# Designing a nanobody against a DUF2442 domain-containing protein

The target is a DUF2442 domain-containing protein from Saprospiraceae, possibly a single domain of it. Its binding site consists mainly of a strand near the N terminus and the neighbouring loops.

Target sequence: MELIWLIKVEYVEDYKLKLFFNDNTIGIVDLRASFHGPIFEPLKEIEYFRKFKLNSWTVEWPNGADFSPEFLHSLAVQNKVELVNK

Starting binder, a 123-residue nanobody: QVQLQESGGGLVQAGGSLRLSCTTSGLTSRIERLSWFRQAPGEEREFVGAIKASDGSTDYADSVKGRFTISRDNAKNTFYLQMNSLKTEDTAVYYCAAVVQDPYDPGVFEMYWGQGTQVTVSS

Computed backbone of the complex, before any changes:
């Protein structure tokens, strides 16, 4: 079993990030519905959301909020149809 | 783009010390964060510690706190992992990884990895 982590992240629009993983998965995720709990409340403000940075394995925000790489990967896989077009 | 190369690995007895180096080249002024990871055979990669380029602040995994220290030599474009009081469970391949913010698009971050260097701690 191999760890999953982000190797690249790009801001797209609104609350959407394009995520690149070490297993070569690429997907655009919409994080709007994932802001559960007090630590995520600031992210609902778009200007705060845009302050994300890539750390050693995932995206994080100045207040310490983050998402696990596995959770982000599951979202990216569900929504990667656009990149696997025929 | 950034290239990373680890060195300084080897065989050391428990209780001993070893210093790893991560030599960086390319867009090294754009490195925002340098991290050390390790992976033992059959195990998942484990975070060891990191240093922020902006202010030099460091962060360490609990398993290595007080024993390992990360530092930087800007003149040599090199980051170090000083490992003291080594234990057999510290045996692993050690990797450095750098997060780089794109110089033209601040909304883009990319991670680069070194090839790894073996550290073996014998009892």
């Amino acid at each position: 079993m191999e760890l999953i982590w982000l190797i690249k992240v790009e801001y797209v629009e609104d609350y959407k990030l394009k995520l690149f993983f070490n297993d070569n998965t690429i997907g655009i995720v919409d994080l709007r519905a994932s802001f559960h709990g007090p630590i995520f409340e600031p992210l609902k403000e778009i200007e705060y959301f845009r302050k994300f940075k890539l750390n050693s394995w995932t995206v994080e925000w100045p207040n310490g909020a983050d998402f696990s790489p596995e959770f982000l990967h599951s979202l990216a896989v569900q929504n990667k149809v656009e990149l696997v077009n025929k | 783009q950034v290239q990373l190369q680890e060195s300084g690995g080897g065989l050391v007895q428990a209780g001993g010390s070893l210093r790893l180096s991560c030599t960086t080249s390319g867009l090294t002024s754009r490195i925002e964060r340098l991290s050390w990871f390790r992976q033992a055979p059959g195990e998942e990669r484990e975070f060891v510690g990191a240093i922020k380029a902006s202010d030099g602040s460091t962060d360490y995994a609990d398993s290595v706190k007080g024993r390992f220290t990360i530092s930087r030599d800007n003149a040599k474009n090199t980051f170090y992992l000083q490992m003291n009081s080594l234990k057999t469970e510290d045996t692993a391949v050690y990797y450095c990884a750098a997060v780089v913010q794109d110089p033209y698009d601040p909304g883009v971050f990319e991670m680069y990895w070194g090839q790894g260097t073996q550290v073996t701690v014998s009892s």

Numbering runs sequentially along each chain and follows no antibody scheme. All structures and binding effects here are computed, not measured.

In the starting model, the binder's third complementarity-determining region (CDR3) lies along the target strand. Binder Gly107, Phe109 and Met111 form backbone hydrogen bonds with target Tyr11, Val9 and Ile7, respectively. CDR1 and part of the framework meet the target loop from Lys53 to Trp57. Each variant is made from the best design so far, called the baseline, and compared with it.

## 1. p.Gly107Ala/p.Phe109Tyr

Predicted binding with p.Gly107Ala/p.Phe109Tyr worsens sharply. In the baseline, binder Gly107 contributes only its backbone bond, while the Phe109 ring rests against target Val9, Phe52, Lys53 and Leu54. The variant cannot be placed reliably on the target. The added methyl or hydroxyl may crowd the interface, but their effects cannot be separated. Neither change is kept.

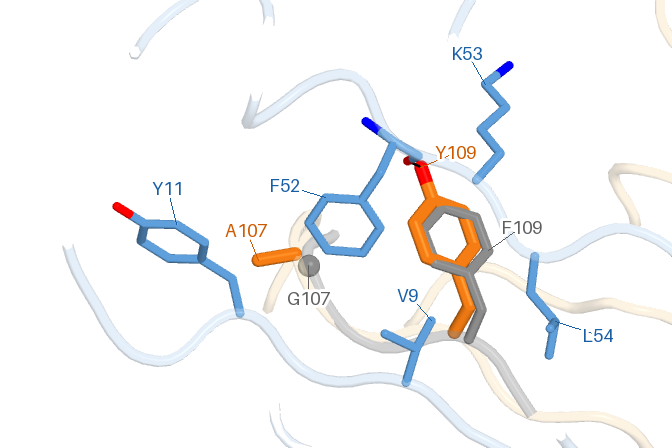
The p.Gly107Ala/p.Phe109Tyr changes, with old side chains in gray, new ones in orange, and target Val9, Tyr11, Phe52, Lys53 and Leu54 in blue. Here and below, any dashes link polar atoms that lie close in one sampled model; the discussion ignores those that don't recur across predictions.

## 2. p.Gly107Lys

Binding to the target after p.Gly107Lys is predicted to be much reduced. Binder position 107 lies beside target Tyr11, Arg50 and Phe52. No dependable bound structure emerges, but a positive lysine near Arg50 is a plausible source of repulsion. The baseline stands.

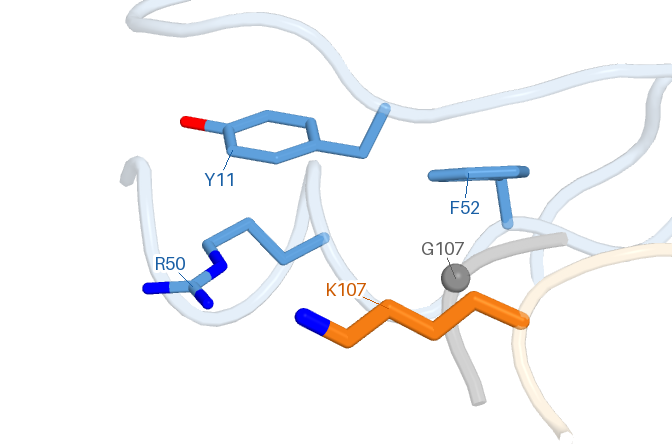
The p.Gly107Lys change beside target Tyr11, Arg50 and Phe52.

## 3. p.Val99Met/p.Val108Glu

Introduced into the baseline, p.Val99Met/p.Val108Glu produces a large loss in computed binding. Both valines belong to CDR3: Val99 touches target Leu54, and Val108 touches target Glu10. The variant's placement is uncertain. Glutamate would face another acid, and methionine needs more room than valine, so either could be responsible. Both are dropped.

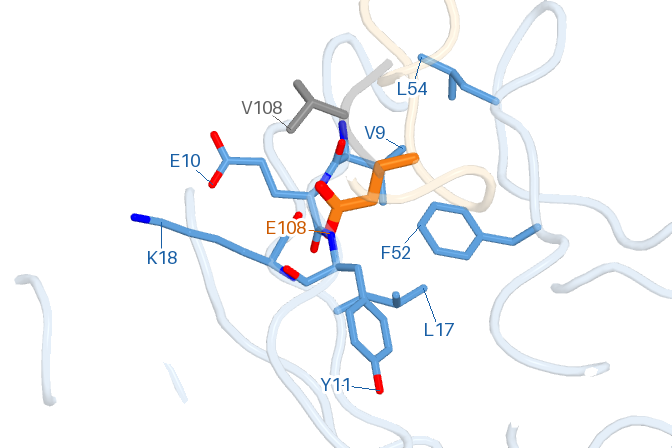
The p.Val108Glu change, laid onto the baseline pose near target Val9, Glu10, Tyr11 and Lys18.

## 4. p.Met111Tyr

Swap in p.Met111Tyr and the nanobody ends up a far weaker predicted binder. In CDR3, Met111 bonds to the backbone of target Ile7 and fits against Ile7 and Ser56, where strand and loop meet. With tyrosine, the model finds no convincing arrangement. A rigid ring may fit this junction less well than a flexible chain, and methionine stays.

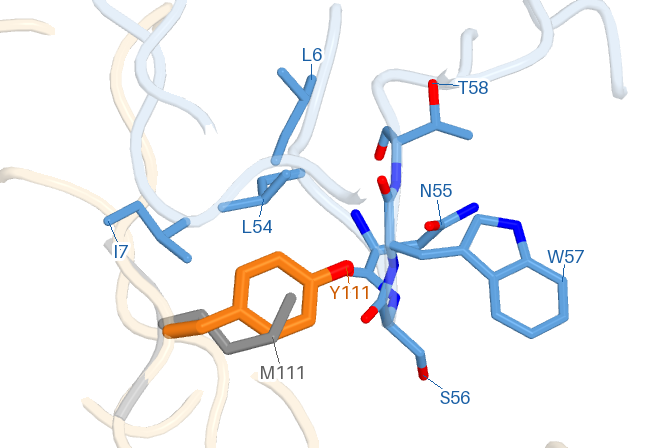
The p.Met111Tyr change, overlaid on the baseline pose among target Ile7, Leu54, Asn55 and Ser56.

## 5. p.Val99Arg/p.Val108His

The pair p.Val99Arg/p.Val108His is expected to render the binder much less potent than the baseline. The valines' contacts with target Leu54 and Glu10 give way to an unresolved interface. Arginine would bring a charge against the nonpolar leucine, and histidine would add bulk beside the strand, though neither is tested alone. The valines remain.

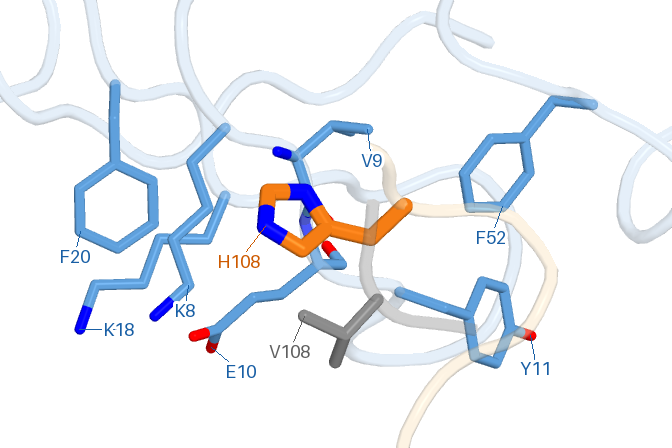
The p.Val108His change, laid onto the baseline pose near target Lys8, Val9, Glu10 and Tyr11.

## 6. p.Phe109Leu

Modelled binding with p.Phe109Leu worsens greatly. This variant isolates the binder ring that lies against target Val9, Phe52, Lys53 and Leu54, and without it no reliable complex is obtained. Leucine is also hydrophobic, so the patch probably needs the size or flat shape of phenylalanine. The change is discarded.

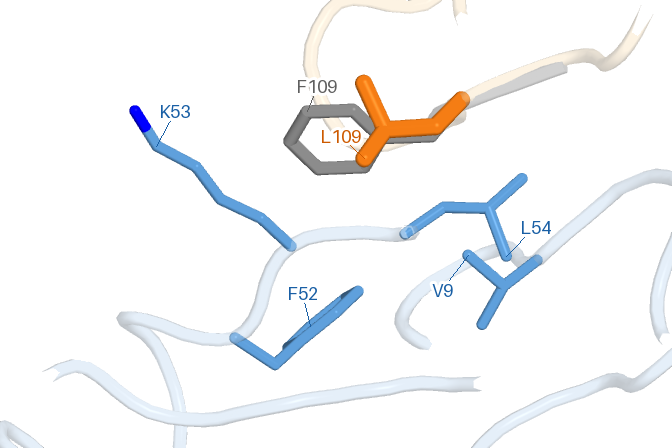
The p.Phe109Leu change, overlaid on the baseline pose with target Val9, Phe52, Lys53 and Leu54.

## 7. p.Val108Ala

After p.Val108Ala, predicted binding to the target is strongly reduced. Binder Val108 leans on target Glu10, whereas the alanine variant has no trustworthy placement. Alanine offers less surface and lacks the beta-branching that favors an extended backbone. Either loss could loosen the pairing of CDR3 with the target strand. The baseline is retained.

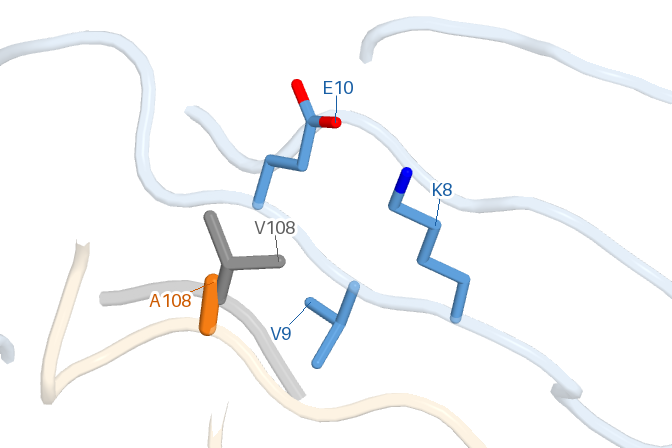
The p.Val108Ala change, laid onto the baseline pose beside target Lys8, Val9 and Glu10.

## 8. p.Gly107Leu

Introduced into the baseline, p.Gly107Leu produces a gain in predicted binding. Binder Leu107 keeps the backbone bond to target Tyr11 and adds packing against Tyr11, Arg50 and Phe52. It probably helps by covering surface that glycine leaves bare, without the charge that lysine brings. This variant becomes the baseline.

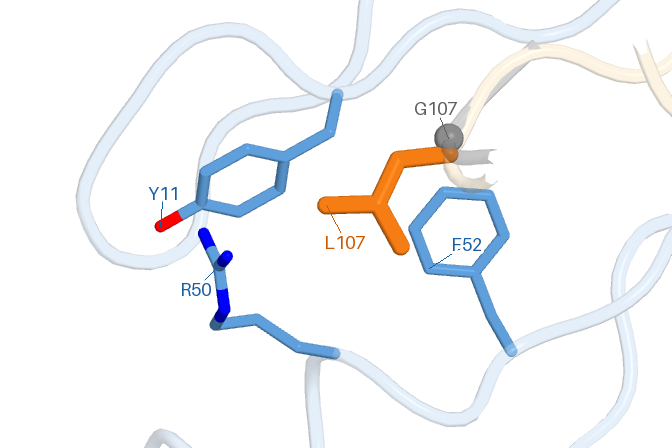
The p.Gly107Leu change with target Tyr11, Arg50 and Phe52.

## 9. p.Arg33Asn/p.Leu107Tyr

Swap in p.Arg33Asn/p.Leu107Tyr and the nanobody ends up a stronger binder in the model. In CDR1, Arg33 rests against target Asn55 and Ser56, while its replacement hydrogen-bonds to Ser56. Binder Tyr107 preserves leucine's contacts and adds a hydrogen bond to target Arg50.

Elsewhere, binder Lys52 in CDR2 gains a salt bridge with target Glu60, and binder Ser35 loses its hydrogen bond to target Ser56. The new polar contacts may outweigh that loss, but neither change can take the credit alone. Both are carried forward.

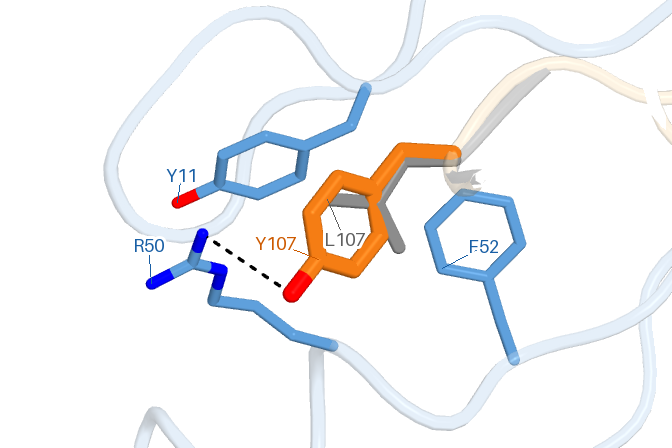
The p.Leu107Tyr change beside target Tyr11, Arg50 and Phe52.

## 10. p.Ser35Thr/p.Val108Thr

By prediction, p.Ser35Thr/p.Val108Thr renders the binder more potent than the baseline. In CDR1, Ser35 only grazes target Ser56, whereas Thr35 both presses against it and hydrogen-bonds to it. Binder Asn33 shifts its hydrogen bond from Ser56 to the backbone of target Leu54. In CDR3, Thr108 maintains the contact with target Glu10, although Tyr107 loses touch with target Phe52.

Threonine plausibly improves the fit at 35 while preserving valine's branched shape at 108, but the two contributions are not separated. Both join the baseline.

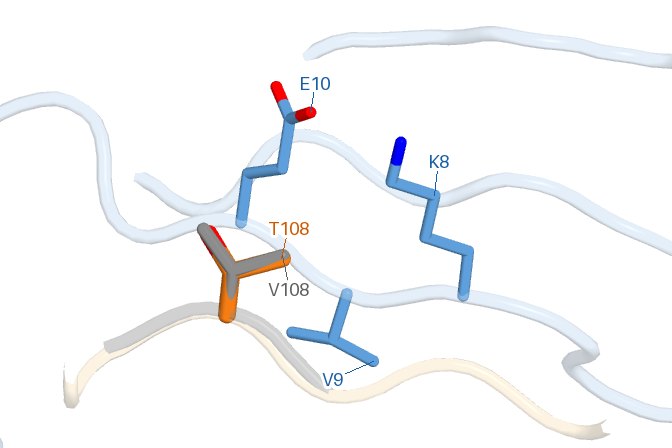
The p.Val108Thr change alongside target Lys8, Val9 and Glu10.

## 11. p.Thr108Leu/p.Phe109Leu

Computed binding with p.Thr108Leu/p.Phe109Leu worsens sharply. In the baseline, these binder positions contact target Glu10 and the stretch from Phe52 to Leu54; the variant has no well-defined binding mode. Leu109 is already damaging alone in variant 6, so any further cost of Leu108 is unknown. Neither is kept.

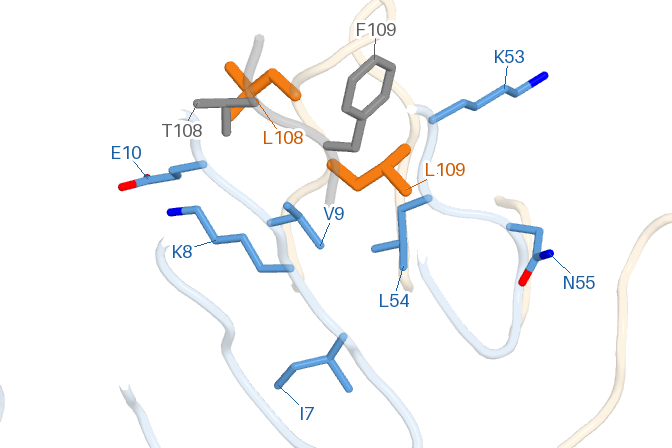
The p.Thr108Leu/p.Phe109Leu changes near target Val9, Glu10, Lys53 and Leu54.

## 12. p.Phe109Val/p.Glu110Trp

Binding after p.Phe109Val/p.Glu110Trp is predicted to fall steeply. Valine removes the binder ring that meets target Phe52, Lys53 and Leu54. Tryptophan removes the CDR3 acid that forms a salt bridge with target Lys8. Both losses could matter, and there is no reliable structure to distinguish them. The baseline is unchanged.

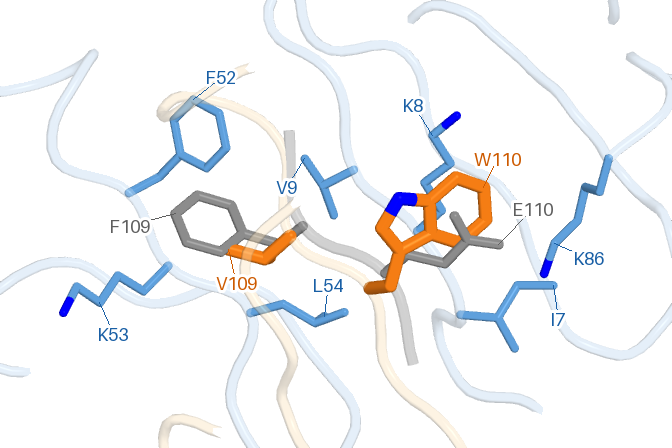
The p.Phe109Val/p.Glu110Trp changes with target Lys8, Val9, Phe52, Lys53 and Leu54.

## 13. p.Thr108Tyr

Introduced into the baseline, p.Thr108Tyr produces a large loss in modelled binding. Binder Tyr108 still touches target Glu10 and adds packing and a hydrogen bond with target Lys8, while binder Tyr107 regains target Phe52. However, binder Asn33 loses its bond to target Leu54, and binder Met111 loses contact with target Trp5.

The bulky ring may buy local contacts at the expense of the wider fit, so new contacts alone are a poor guide. Threonine stays.

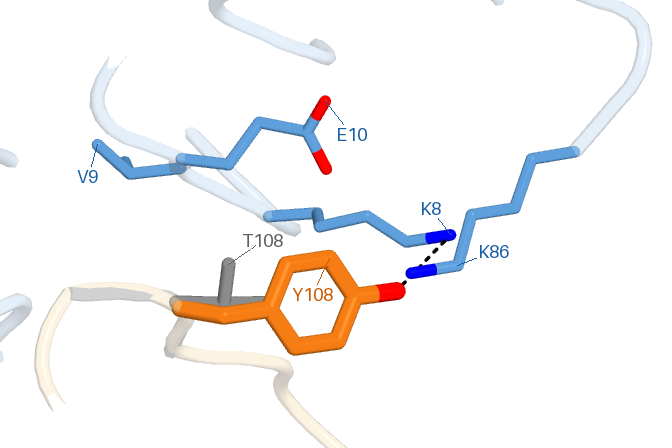
The p.Thr108Tyr change near target Lys8, Val9, Glu10 and Lys86.

## 14. p.Glu32Asn/p.Phe109Leu

Swap in p.Glu32Asn/p.Phe109Leu and the result is a much weaker predicted binder. In CDR1, Glu32 forms a salt bridge with target Lys53, but Asn32 makes no lasting contact. The bridge from binder Lys52 to target Glu60 also disappears. Binder Leu109 keeps phenylalanine's backbone bond and neighbours, though perhaps with a poorer fit. The lost bridges and the lost ring may both contribute, and the pair is dropped.

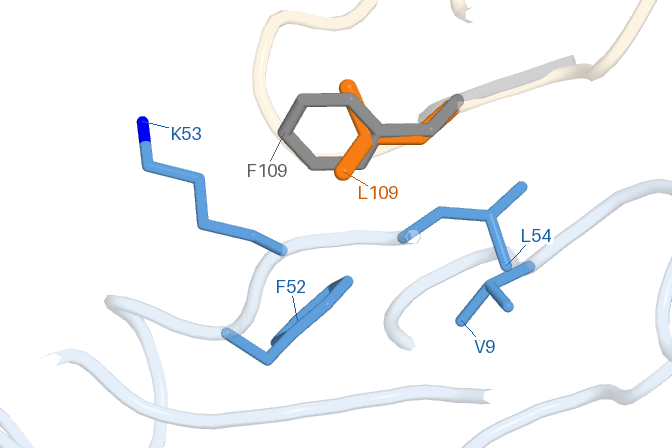
The p.Phe109Leu change among target Val9, Phe52, Lys53 and Leu54.

## 15. p.Ala53Leu/p.Tyr107Leu

The pair p.Ala53Leu/p.Tyr107Leu is expected to leave the binder about as potent as the baseline. Binder position 53, in CDR2, makes no persistent target contact with either side chain. Binder Leu107 retains the contacts with target Tyr11 and Arg50 and also reaches target Phe52. Leucine and tyrosine therefore seem similarly suited to this patch. With no gain, the baseline keeps Ala53 and Tyr107.

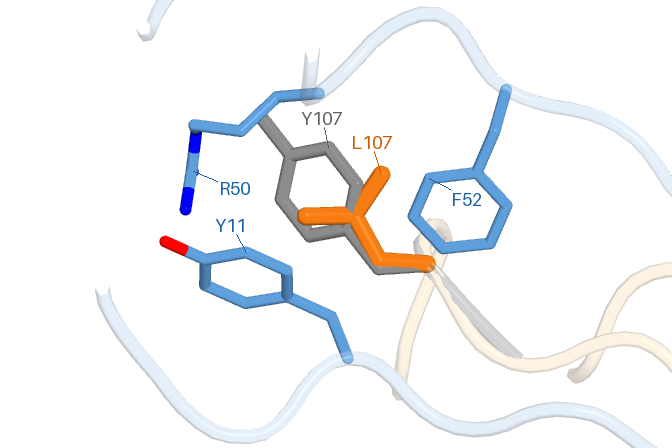
The p.Tyr107Leu change with target Tyr11, Arg50 and Phe52.

## 16. p.Glu32Asp/p.Met111Trp

Predicted binding with p.Glu32Asp/p.Met111Trp worsens greatly. Binder Asp32 preserves the salt bridge to target Lys53. Binder Trp111 keeps target Ile7 and Ser56, gives up Trp5, and reaches Leu54 and Asn55, hydrogen-bonding to the latter's backbone.

Meanwhile, binder Asn33 loses its bond to target Leu54, and binder Thr35 loses its hold on target Ser56. The large indole may displace CDR1 from the loop, an inference consistent with the tyrosine result at 111, although Asp32 cannot be cleared. Neither change is retained.

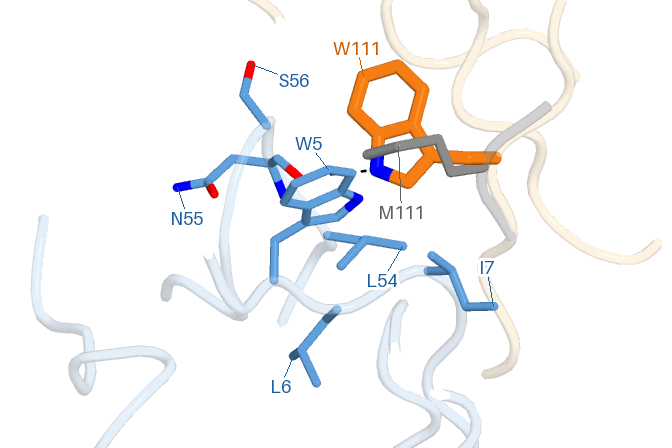
The p.Met111Trp change among target Trp5, Ile7, Leu54, Asn55 and Ser56.

## 17. p.Glu32Gln/p.Ala53Leu

After p.Glu32Gln/p.Ala53Leu, computed binding is essentially unchanged. Binder Gln32 merely brushes target Lys53, with no salt bridge, and binder Leu53 again finds no stable partner. This suggests that the bridge is dispensable, and that its loss alone is unlikely to explain variant 14. The baseline stands.

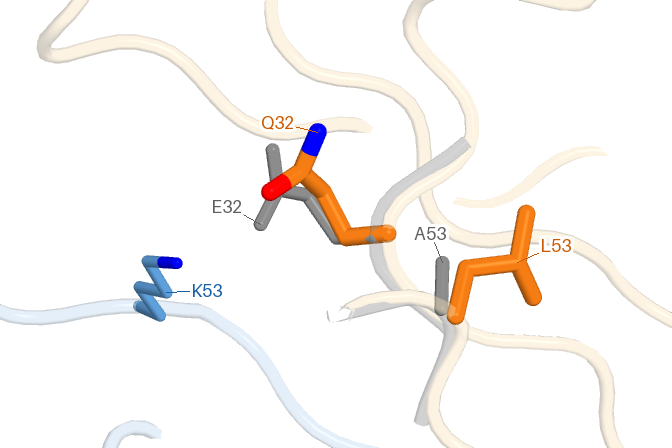
The p.Glu32Gln/p.Ala53Leu changes, shown with target Lys53.

## 18. p.Val99Met/p.Tyr107Trp

Introduced into the baseline, p.Val99Met/p.Tyr107Trp produces a severe loss in predicted binding. Binder Val99 sits against target Leu54, and binder Tyr107 against target Tyr11 and Arg50. Both replacements are larger, and the variant cannot be positioned with confidence. Crowding is possible at either site; Met99 also appears in variant 3, but never alone. Both changes are discarded.

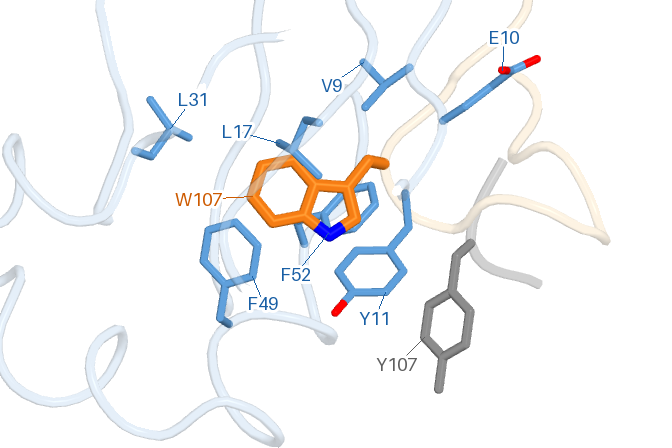
The p.Tyr107Trp change, laid onto the baseline pose near target Val9, Glu10, Tyr11, Phe49 and Phe52.

## 19. p.Thr35Leu

Swap in p.Thr35Leu and the nanobody ends up a far weaker binder in the model. Binder Leu35 still touches target Ser56 but cannot supply threonine's hydrogen bond, and binder Met111 loses contact with target Trp5. The position appears to suit a small side chain with a hydroxyl group. Threonine is retained.

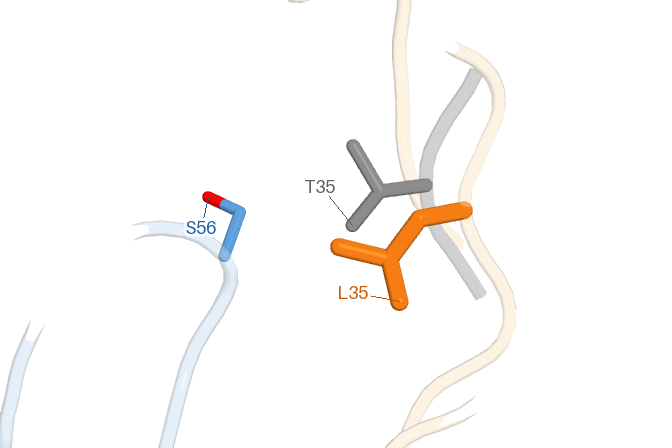
The p.Thr35Leu change beside target Ser56.

## The final design and what the predictions favor

The best design is variant 10, which differs from the start by p.Arg33Asn/p.Ser35Thr/p.Gly107Tyr/p.Val108Thr. Its predicted binding is far better than that of the starting nanobody, and its interface is modelled with confidence.

Final sequence: QVQLQESGGGLVQAGGSLRLSCTTSGLTSRIENLTWFRQAPGEEREFVGAIKASDGSTDYADSVKGRFTISRDNAKNTFYLQMNSLKTEDTAVYYCAAVVQDPYDPYTFEMYWGQGTQVTVSS

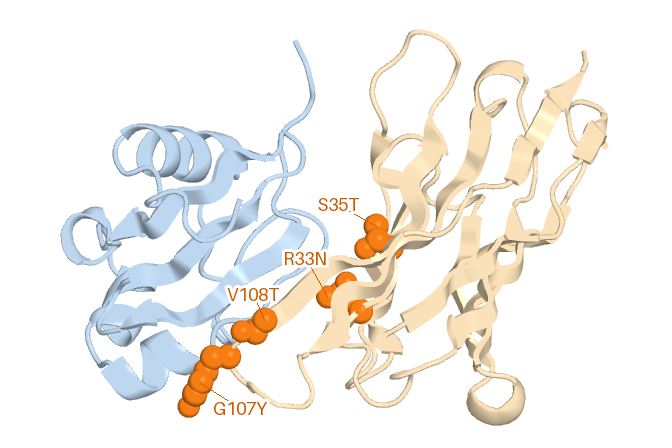
The whole final complex, with the target in pale blue, the binder in pale orange, and side chains that differ from the start as orange spheres.

The predictions favor a CDR3 that pairs its backbone with target Ile7, Val9 and Tyr11 and presents closely fitted side chains. Binder position 107 does best with leucine or tyrosine against target Tyr11 and Arg50. Position 108 suits a compact, beta-branched valine or threonine, 109 phenylalanine, and 111 flexible methionine. Binder Val99 against target Leu54 and binder Glu110 against target Lys8 are sensible to keep, although neither is changed in isolation.

At the target loop, the favored combination is small and polar: binder Asn33 bonds to the backbone of target Leu54, and binder Thr35 to target Ser56. The salt bridge from binder Glu32 appears optional. Binder Lys52 and framework residues Phe37, Glu44, Phe47 and Trp113 also contact the target, but their importance is untested.

The predictions argue against lysine at binder position 107, alanine or tyrosine at 108, replacement of Phe109, large aromatic rings at 111, and leucine at 35. They favor covering unused target surface while preserving both the strand pairing and the hydrogen bonds to the loop.